A tryptophan in a loop of the ubiquitin-like protein UBL5 was the centrepiece of the site, held between the heavy chain (HC) and light chain (LC) of an antibody Fv.

Target sequence: MCSVSKPFLVPTYWSFLRSAPSALLAILGMIEVICNDRIGRKIRVKCNPDDTIADLKKLIAAQCGTRWEKIRIQKWYNTYKDHITLEDYEIKDGMGLELYYN

Starting antibody: VH: QVQLQQSGAELARPGASVKLSCKATGYTFTDYLIQWVKQRPGQGMEWIGAINPGNGGTRYTQKFKGKATLTADKSSSTAFMQLRSLASEDSAVYYCARINILKANASMDYWGQGTTLTVSS VL: QAVVTQESALTTSPGETVTLTCRSSTGAVTAANDANWVQEKPDHLFTGLIGGTSNRVPGVPARFSGSLIGDKAALTITGAQTEDEAIYFCALEYNKVFVFGGGTKLTVL

Computed backbone of the complex, before any changes:
Amino acid sequence: MCSVSKPFLVPTYWSFLRSAPSALLAILGMIEVICNDRIGRKIRVKCNPDDTIADLKKLIAAQCGTRWEKIRIQKWYNTYKDHITLEDYEIKDGMGLELYYN
Amino acid sequence: QVQLQQSGAELARPGASVKLSCKATGYTFTDYLIQWVKQRPGQGMEWIGAINPGNGGTRYTQKFKGKATLTADKSSSTAFMQLRSLASEDSAVYYCARINILKANASMDYWGQGTTLTVSS
Amino acid sequence: QAVVTQESALTTSPGETVTLTCRSSTGAVTAANDANWVQEKPDHLFTGLIGGTSNRVPGVPARFSGSLIGDKAALTITGAQTEDEAIYFCALEYNKVFVFGGGTKLTVL
């Protein structure tokens, strides 16, 4: 199930956090993930470690103007599952992930 | 206990091919990558490539494209590297090593004992 | 292409803290480079220590830690032991290909 607690607050909350300094992100326990698409863009996303992969896709979609369901996130040929959290995958601050569109 | 057991030393002539093996035990073979690394005295360590035994996907350092071919046999839990058109610079110790990709971080956690390849005229 | 540079040799003493570094010719090392640290002991005994910049391989002693310091990846040994005398390689990932550094020979006297 998508995190219902995030959708209505996410645009305002994440808009603020997209411009937040690194020190503020660390105090909030936030991380920044670098998503590399095949068009050559680096999409930097501020997120919580307890966000799911689906939550991350929604944050990416908000920045790119695409539908989150069309996004596939991978690293080392391993496609990440929507319901698993970033911290469960051990995705850490500054990590690069591979972004593909279906 | 994870173990990577490599095939024994090889002696080959220039121009020949050789196929090195790396038998994996103690874990689910198809869940991890197997990488191959070349070590020559004074030349350090060179990353050759890796294979995902679960789907057969491969990636090579540019220098080794056309030189090395990585394959895996799921039924025997064995990874293979074939080296073609052997020359004296191919003489080295070759290692296989596991890369843990279950998490986002990649860890080169377990290493084989190495296979010495000697190419002599 | 990318060149990964390490100190050729370092000397430390038992109980001291020593830091080995790993520099990329392409710029600052980040988490995207997925830094790995590997130990080579005599007779080609290779052991993985650190992956993903800072994640210790299970079974590796807690005195080994990985981090980013400035523009470099770093391996820190807190309270070095005589058995830590070895050659240490870092490897950095670029576009799903790893590149090894030249290795650092650590002497513990």

All structures and binding effects described here were computed, not observed in experiments. Numbering runs sequentially along each chain, without an antibody scheme, and residues lacking an HC or LC label belong to the target.

That tryptophan, W76, initially lay against HC L33, HC I101, HC A106, LC E93, LC K96 and LC F98. Salt bridges joined LC D34 to K75 and LC K96 to E98, while CDR-H3 hydrogen-bonded to N78 and to the backbone of D88 and Y89. Each mutant was built on and compared with the reference, the best design so far, beginning with this antibody.

The first mutant, HC N52L, replaced a CDR-H2 asparagine that only grazed target Y77. This variant was dropped, as it was predicted to bind far worse. No reliable pose emerged, and so faint an original contact did not explain the loss. In these surroundings, the loop may have depended on a small polar side chain.

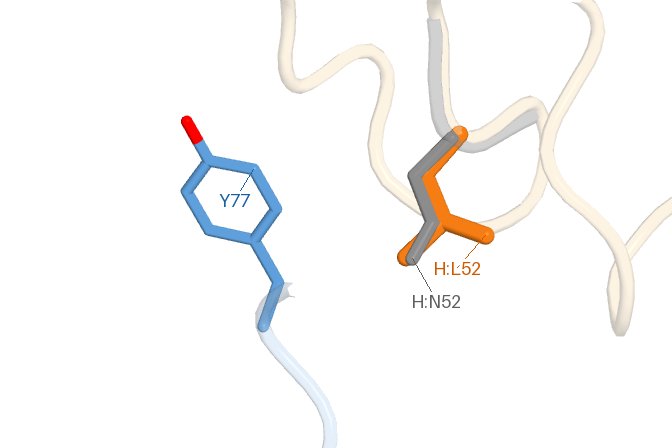
HC N52L is overlaid on the reference pose near target Y77, with the old side chain gray, the new one orange and the target blue. Dashes in these pictures mark polar contacts in a single prediction; only those that persist from model to model count as bonds in the text.

HC L102I altered a CDR-H3 leucine at the fringe of N78 and Y89. Upon this substitution, the complex was predicted to form much less readily, and the antibody could not be placed with confidence. Isoleucine has leucine's size but branches closer to the backbone, which may have disturbed the shape of the loop.

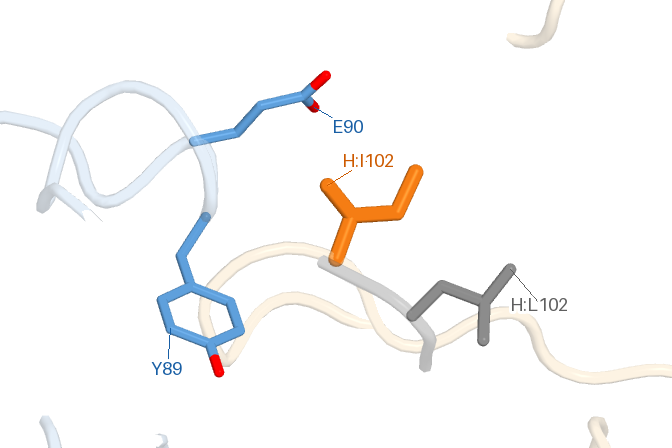
HC L102I is overlaid on the reference pose beside target Y89 and E90.

LC D34R reversed the charge of the CDR-L1 aspartate paired with K75. Predicted binding was greatly weakened relative to the reference, with no dependable pose. The likely cause was the exchange of a salt bridge for a longer, positive side chain facing a positive lysine.

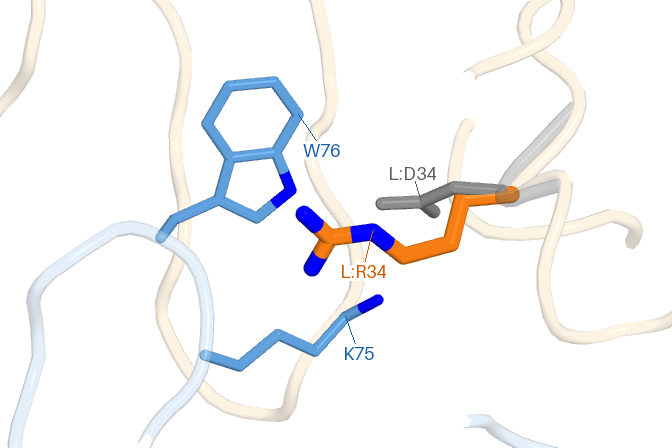
LC D34R is overlaid on the reference pose beside target K75 and W76.

LC A32L enlarged a CDR-L1 alanine that skimmed G94, M95 and G96. Against the target, it made for an essentially unchanged binder in the prediction and was not kept. The leucine reached I34, but HC A104 lost its packing with M95, so one hydrophobic contact may simply have replaced another.

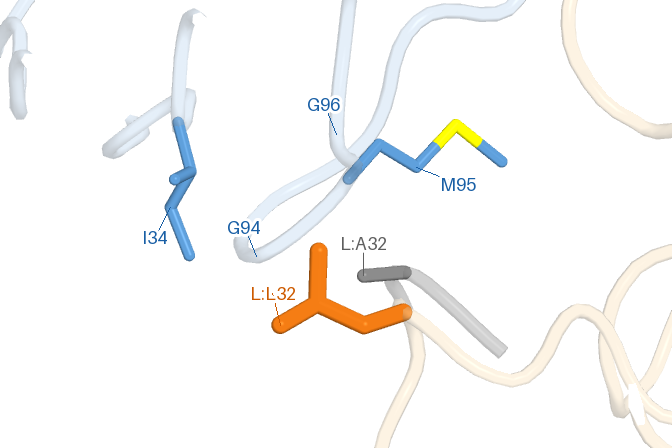
LC A32L is shown with target I34, G94, M95 and G96.

HC N52L/N105M/S107E changed two loops together. HC N52 had brushed Y77, HC N105 had lightly touched E90 and M95, and HC S107 had no lasting target contact. The computed binding call was a large loss. Without a credible pose, the cause could not be assigned, although HC N52L alone had produced a similar loss in this reference.

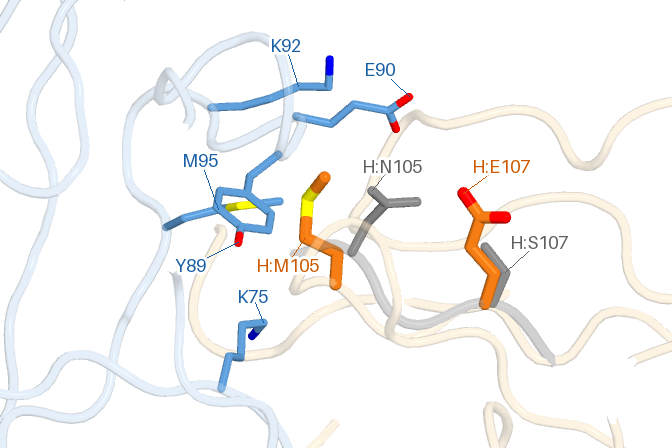
HC N105M/S107E is overlaid on the reference pose near target K75, Y89, E90, K92 and M95.

HC I101V trimmed a CDR-H3 residue that rested on W76 and hydrogen-bonded to N78 through its own backbone. The variant brought no predicted gain or loss, and the reference stood. Valine preserved both interactions, and HC N52 settled against Y77, suggesting that isoleucine's extra carbon was dispensable.

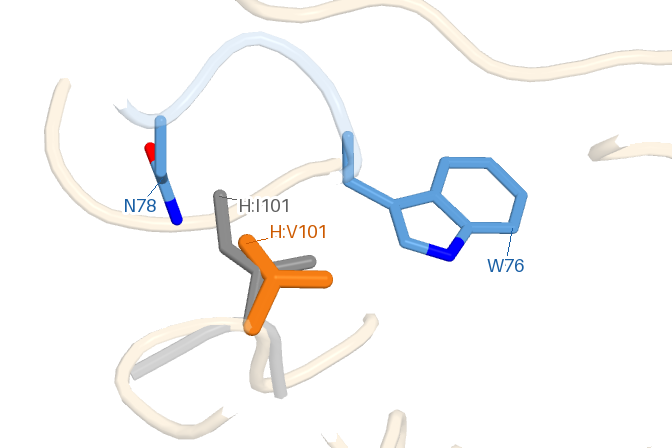
HC I101V is shown with target W76 and N78.

HC N52F put an aromatic ring in place of the asparagine at the edge of Y77. With this substitution, the modelled complex formed far less readily and had no trustworthy pose. Like leucine, phenylalanine apparently did not suit the position in the starting antibody, despite the nearby tyrosine.

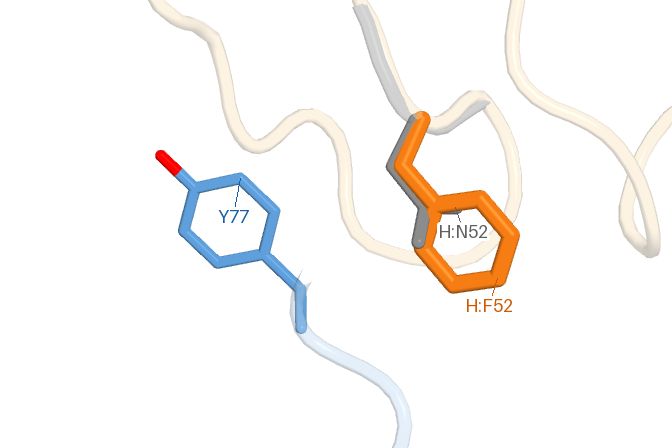
HC N52F is overlaid on the reference pose beside target Y77.

LC A31Y replaced a CDR-L1 alanine in marginal contact with D93, G94 and M95. Predicted binding improved, and this mutant became the reference. The tyrosine lay against K92, while LC E93 gained a salt bridge to K75. An aromatic ring can cover the hydrocarbon stem of a lysine, and its longer reach probably helped seat the light chain.

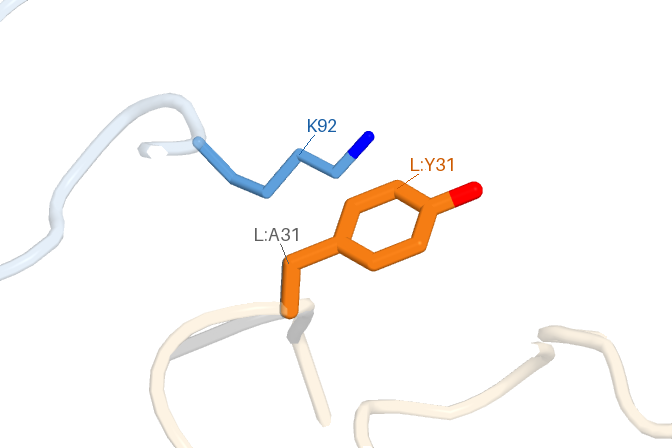
LC A31Y is shown beside target K92, with the earlier antibody overlaid on the mutant's pose.

LC K96N removed the charge from a CDR-L3 residue that packed against W76 and E98 and formed a salt bridge with the latter. It made for a better predicted binder and was carried forward. Asparagine stayed against W76 and hydrogen-bonded to K75 and E98. Meanwhile, HC R59 took over the salt bridge to E98, and HC N52 and HC N55 bonded to the backbone of W76 and Y77, respectively. The compact amide seemed to let CDR-H2 engage while E98 still had a charged partner.

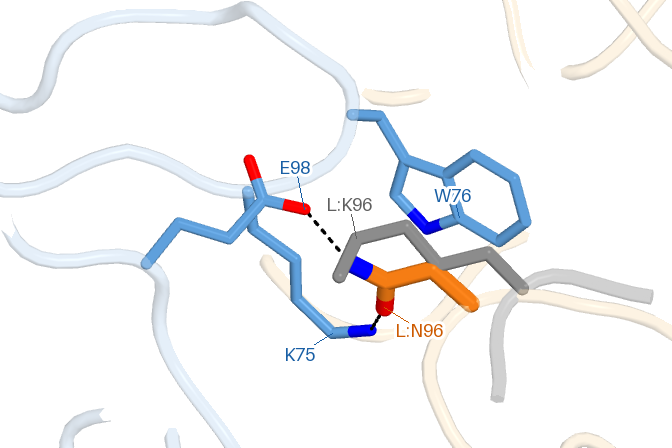
LC K96N is shown with target K75, W76 and E98.

HC A104P/N105L/A106G rewrote part of CDR-H3. HC A104 had shared a backbone hydrogen bond with Y89 and nestled against I91 and M95, HC N105 had bonded to E90, and HC A106 had grazed W76. The computed call was a large loss of binding, with no convincing pose. Proline lacks a backbone NH, leucine's side chain cannot hydrogen-bond, and glycine loosens a loop, so any of them could have contributed.

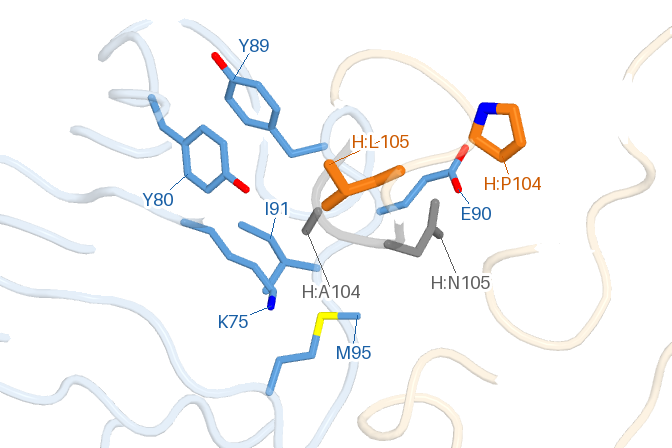
HC A104P/N105L is overlaid on the reference pose near target K75, Y80, Y89, E90, I91 and M95.

HC N52L/S107E was next combined with LC N96Q. In the reference, HC N52 bonded to the W76 backbone, HC S107 had no steady target partner, and LC N96 touched W76 while bonding to K75 and E98. This variant was a keeper, predicted to bind better, and all three substitutions entered the reference.

LC Q96 packed against K75 and W76 and hydrogen-bonded to E98 and the W76 backbone, while HC L52 leaned on Y77. Elsewhere, HC R59 met W76, HC K103 formed a salt bridge with E90, and the HC A104 backbone bonded to K75. HC E107 sat near the like-charged E90, a possible cost. Glutamine may have taken over the backbone bond from HC N52, making leucine acceptable where it had earlier fared badly, but no single substitution could be credited.

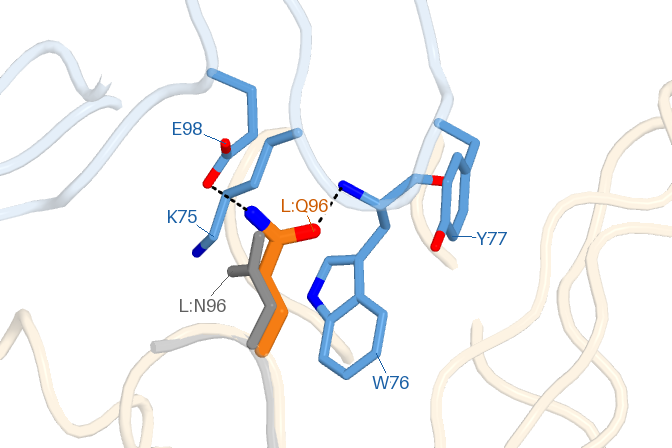
LC N96Q is shown with target K75, W76, Y77 and E98.

HC N105D came together with LC Q96S/V97N. HC N105 had bonded to E90, LC Q96 had engaged K75, W76 and E98, and LC V97 had scarcely reached W76. Upon these substitutions, the complex was predicted to form much less readily. The aspartate gained a salt bridge to K92 but lay near the negative E90. Serine retained only the packing with W76, LC N97 remained peripheral, and HC R59 came away from W76. Lost hydrogen bonds and charge repulsion plausibly outweighed the new bridge.

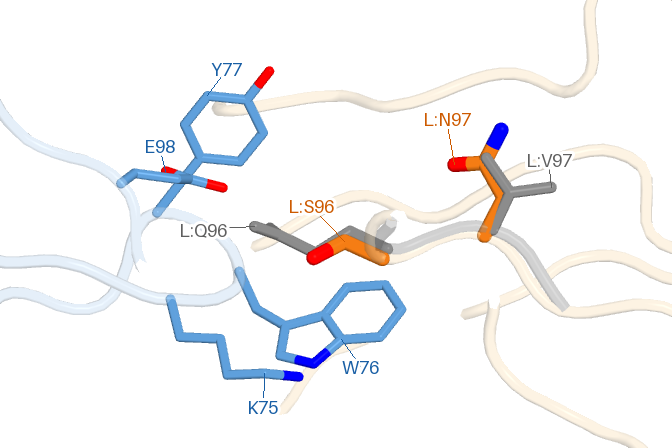
LC Q96S/V97N is shown with target K75, W76, Y77 and E98.

HC T58L changed a CDR-H2 threonine whose backbone hydrogen-bonded to Y77. Predicted binding was about level with the reference, which stayed in place. Leucine made the same bond, as might be expected when the main chain does the work.

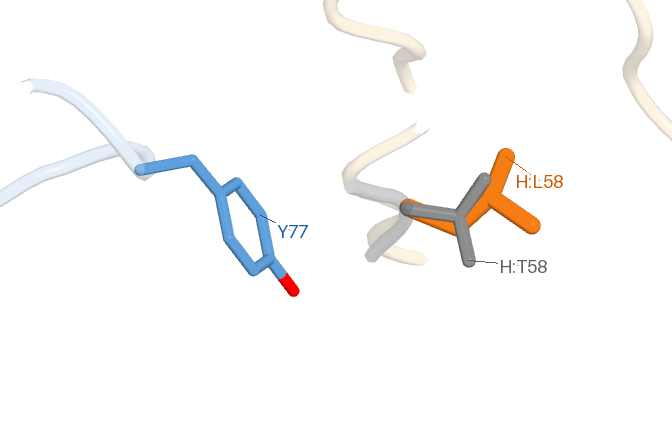
HC T58L is shown with target Y77.

HC K103R exchanged a CDR-H3 lysine that bonded to the D88 backbone, lay along Y89 and E90, and paired with the charge of E90. It made for a comparable binder in the model and was not adopted. Arginine kept the packing and salt bridge, but the D88 bond disappeared, as did the contact between HC A104 and M95. A long, positive side chain seemed to be enough here.

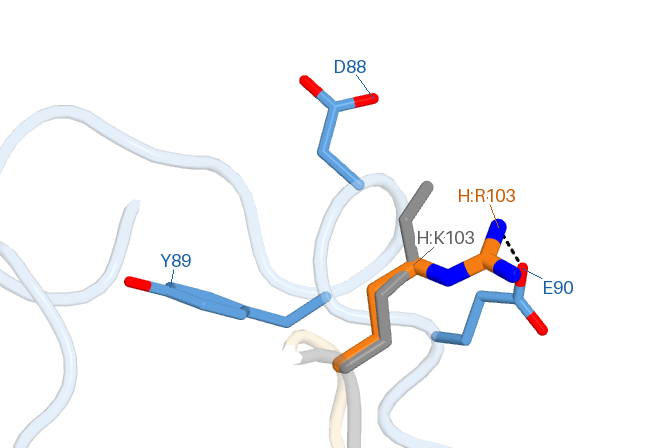
HC K103R is shown with target D88, Y89 and E90.

LC F98W enlarged a CDR-L3 ring that pressed against W76. The computed binding call was a loss. The new tryptophan still touched W76, but HC R59 and HC A106 no longer did, and LC Q96 lost its packing with K75. The bulkier ring probably crowded a pocket that was already well filled.

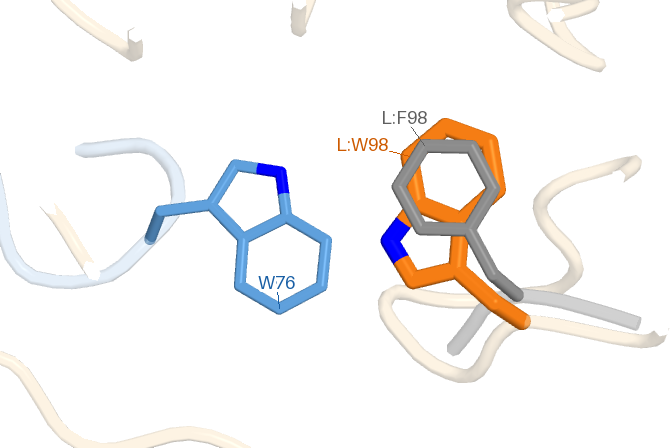
LC F98W is shown with target W76.

HC T58I returned to the threonine that held Y77 through its own backbone. The variant showed no clear predicted gain or loss and was set aside. The bond persisted, again suggesting that this side chain mattered little, and a new hydrogen bond from LC E93 to W76 brought no evident benefit.

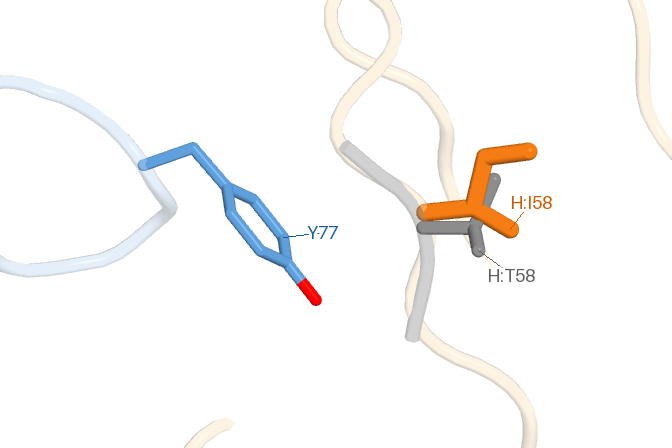
HC T58I is shown with target Y77.

HC A104V added bulk to the alanine that sat against I91 and M95 and used its backbone to bond to K75 and Y89. With valine, the modelled complex formed about as readily, so alanine stayed. Valine kept the Y89, I91 and M95 contacts and added packing with E90, but lost the K75 bond. HC K103 also released D88, and LC A32 left G94, so gains and losses may have cancelled.

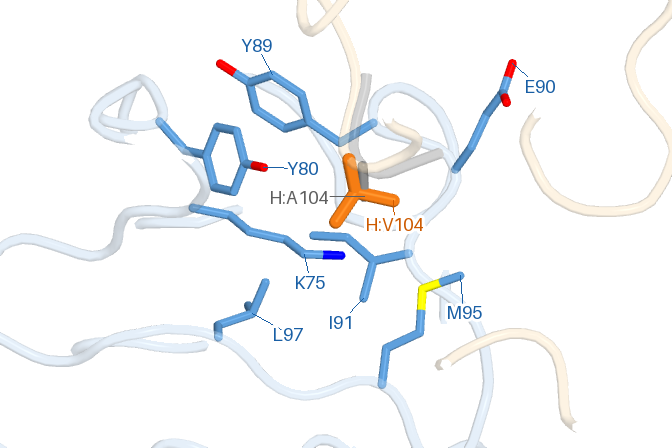
HC A104V is shown with target K75, Y80, Y89, E90, I91, M95 and L97.

HC G57P/N105R was paired with LC Q96R. HC G57 had just brushed Y77, HC N105 had bonded to E90, and LC Q96 had linked K75, W76 and E98. Predicted binding fell far below that of the reference. Proline packed against Y77, HC R105 formed a salt bridge with E90, and LC R96 formed one with E98 while touching W76. However, the pose shifted, separating HC W47 and HC R59 from W76 and breaking the bond from HC N55 to Y77. The new charge pairs apparently could not make up for a poorer fit around the tryptophan, though the responsible substitution was not isolated.

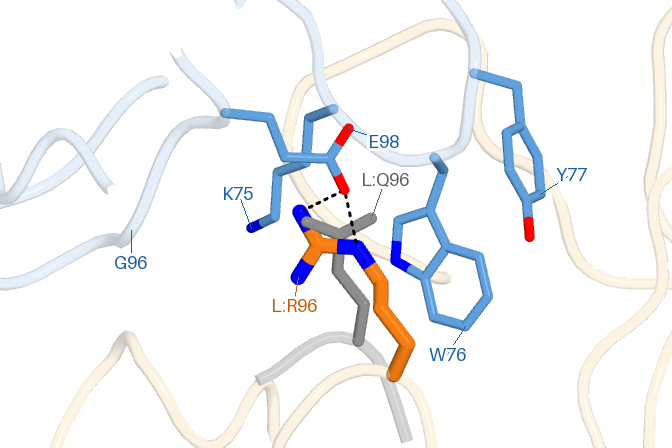
LC Q96R is shown with target K75, W76, Y77, G96 and E98.

The best design overall carried HC N52L/S107E and LC A31Y/K96Q. It was predicted to bind far better than the starting antibody, with a confidently modelled interface.

Final antibody: VH: QVQLQQSGAELARPGASVKLSCKATGYTFTDYLIQWVKQRPGQGMEWIGAILPGNGGTRYTQKFKGKATLTADKSSSTAFMQLRSLASEDSAVYYCARINILKANAEMDYWGQGTTLTVSS VL: QAVVTQESALTTSPGETVTLTCRSSTGAVTYANDANWVQEKPDHLFTGLIGGTSNRVPGVPARFSGSLIGDKAALTITGAQTEDEAIYFCALEYNQVFVFGGGTKLTVL

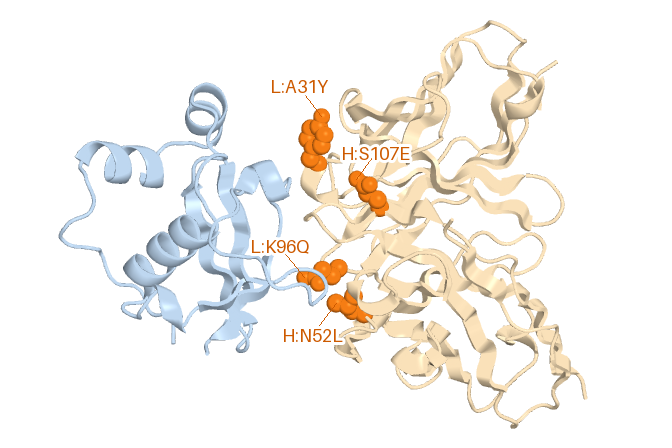
The whole complex is shown with UBL5 pale blue, the antibody pale orange and the side chains that differ from the start as orange spheres.

Above all, the predictions favored a snug enclosure for target W76, lined by HC L33, HC W47, HC R59, HC I101, HC A106 and LC F98. Beside it, they preferred a neutral amide at LC 96, able to hydrogen-bond to E98 and the tryptophan's loop. They also favored tyrosine at LC 31 against K92, acidic residues at LC 34 and LC 93 near K75, and positive side chains at HC 59 for E98 and HC 103 for E90. At HC 104, alanine or valine suited the backbone pairing with Y89 and the patch formed by I91 and M95.

The predictions disfavored arginine at LC 34, a larger ring at LC 98, isoleucine at HC 102 and the joint rewriting of HC 104 to 106. Combinations that replaced the amides at both LC 96 and HC 105 also fared badly, even when they added salt bridges. HC 58 tolerated aliphatic replacements, whereas leucine at HC 52 was favored only alongside other changes, so a substitution was best judged in the company of its neighbours.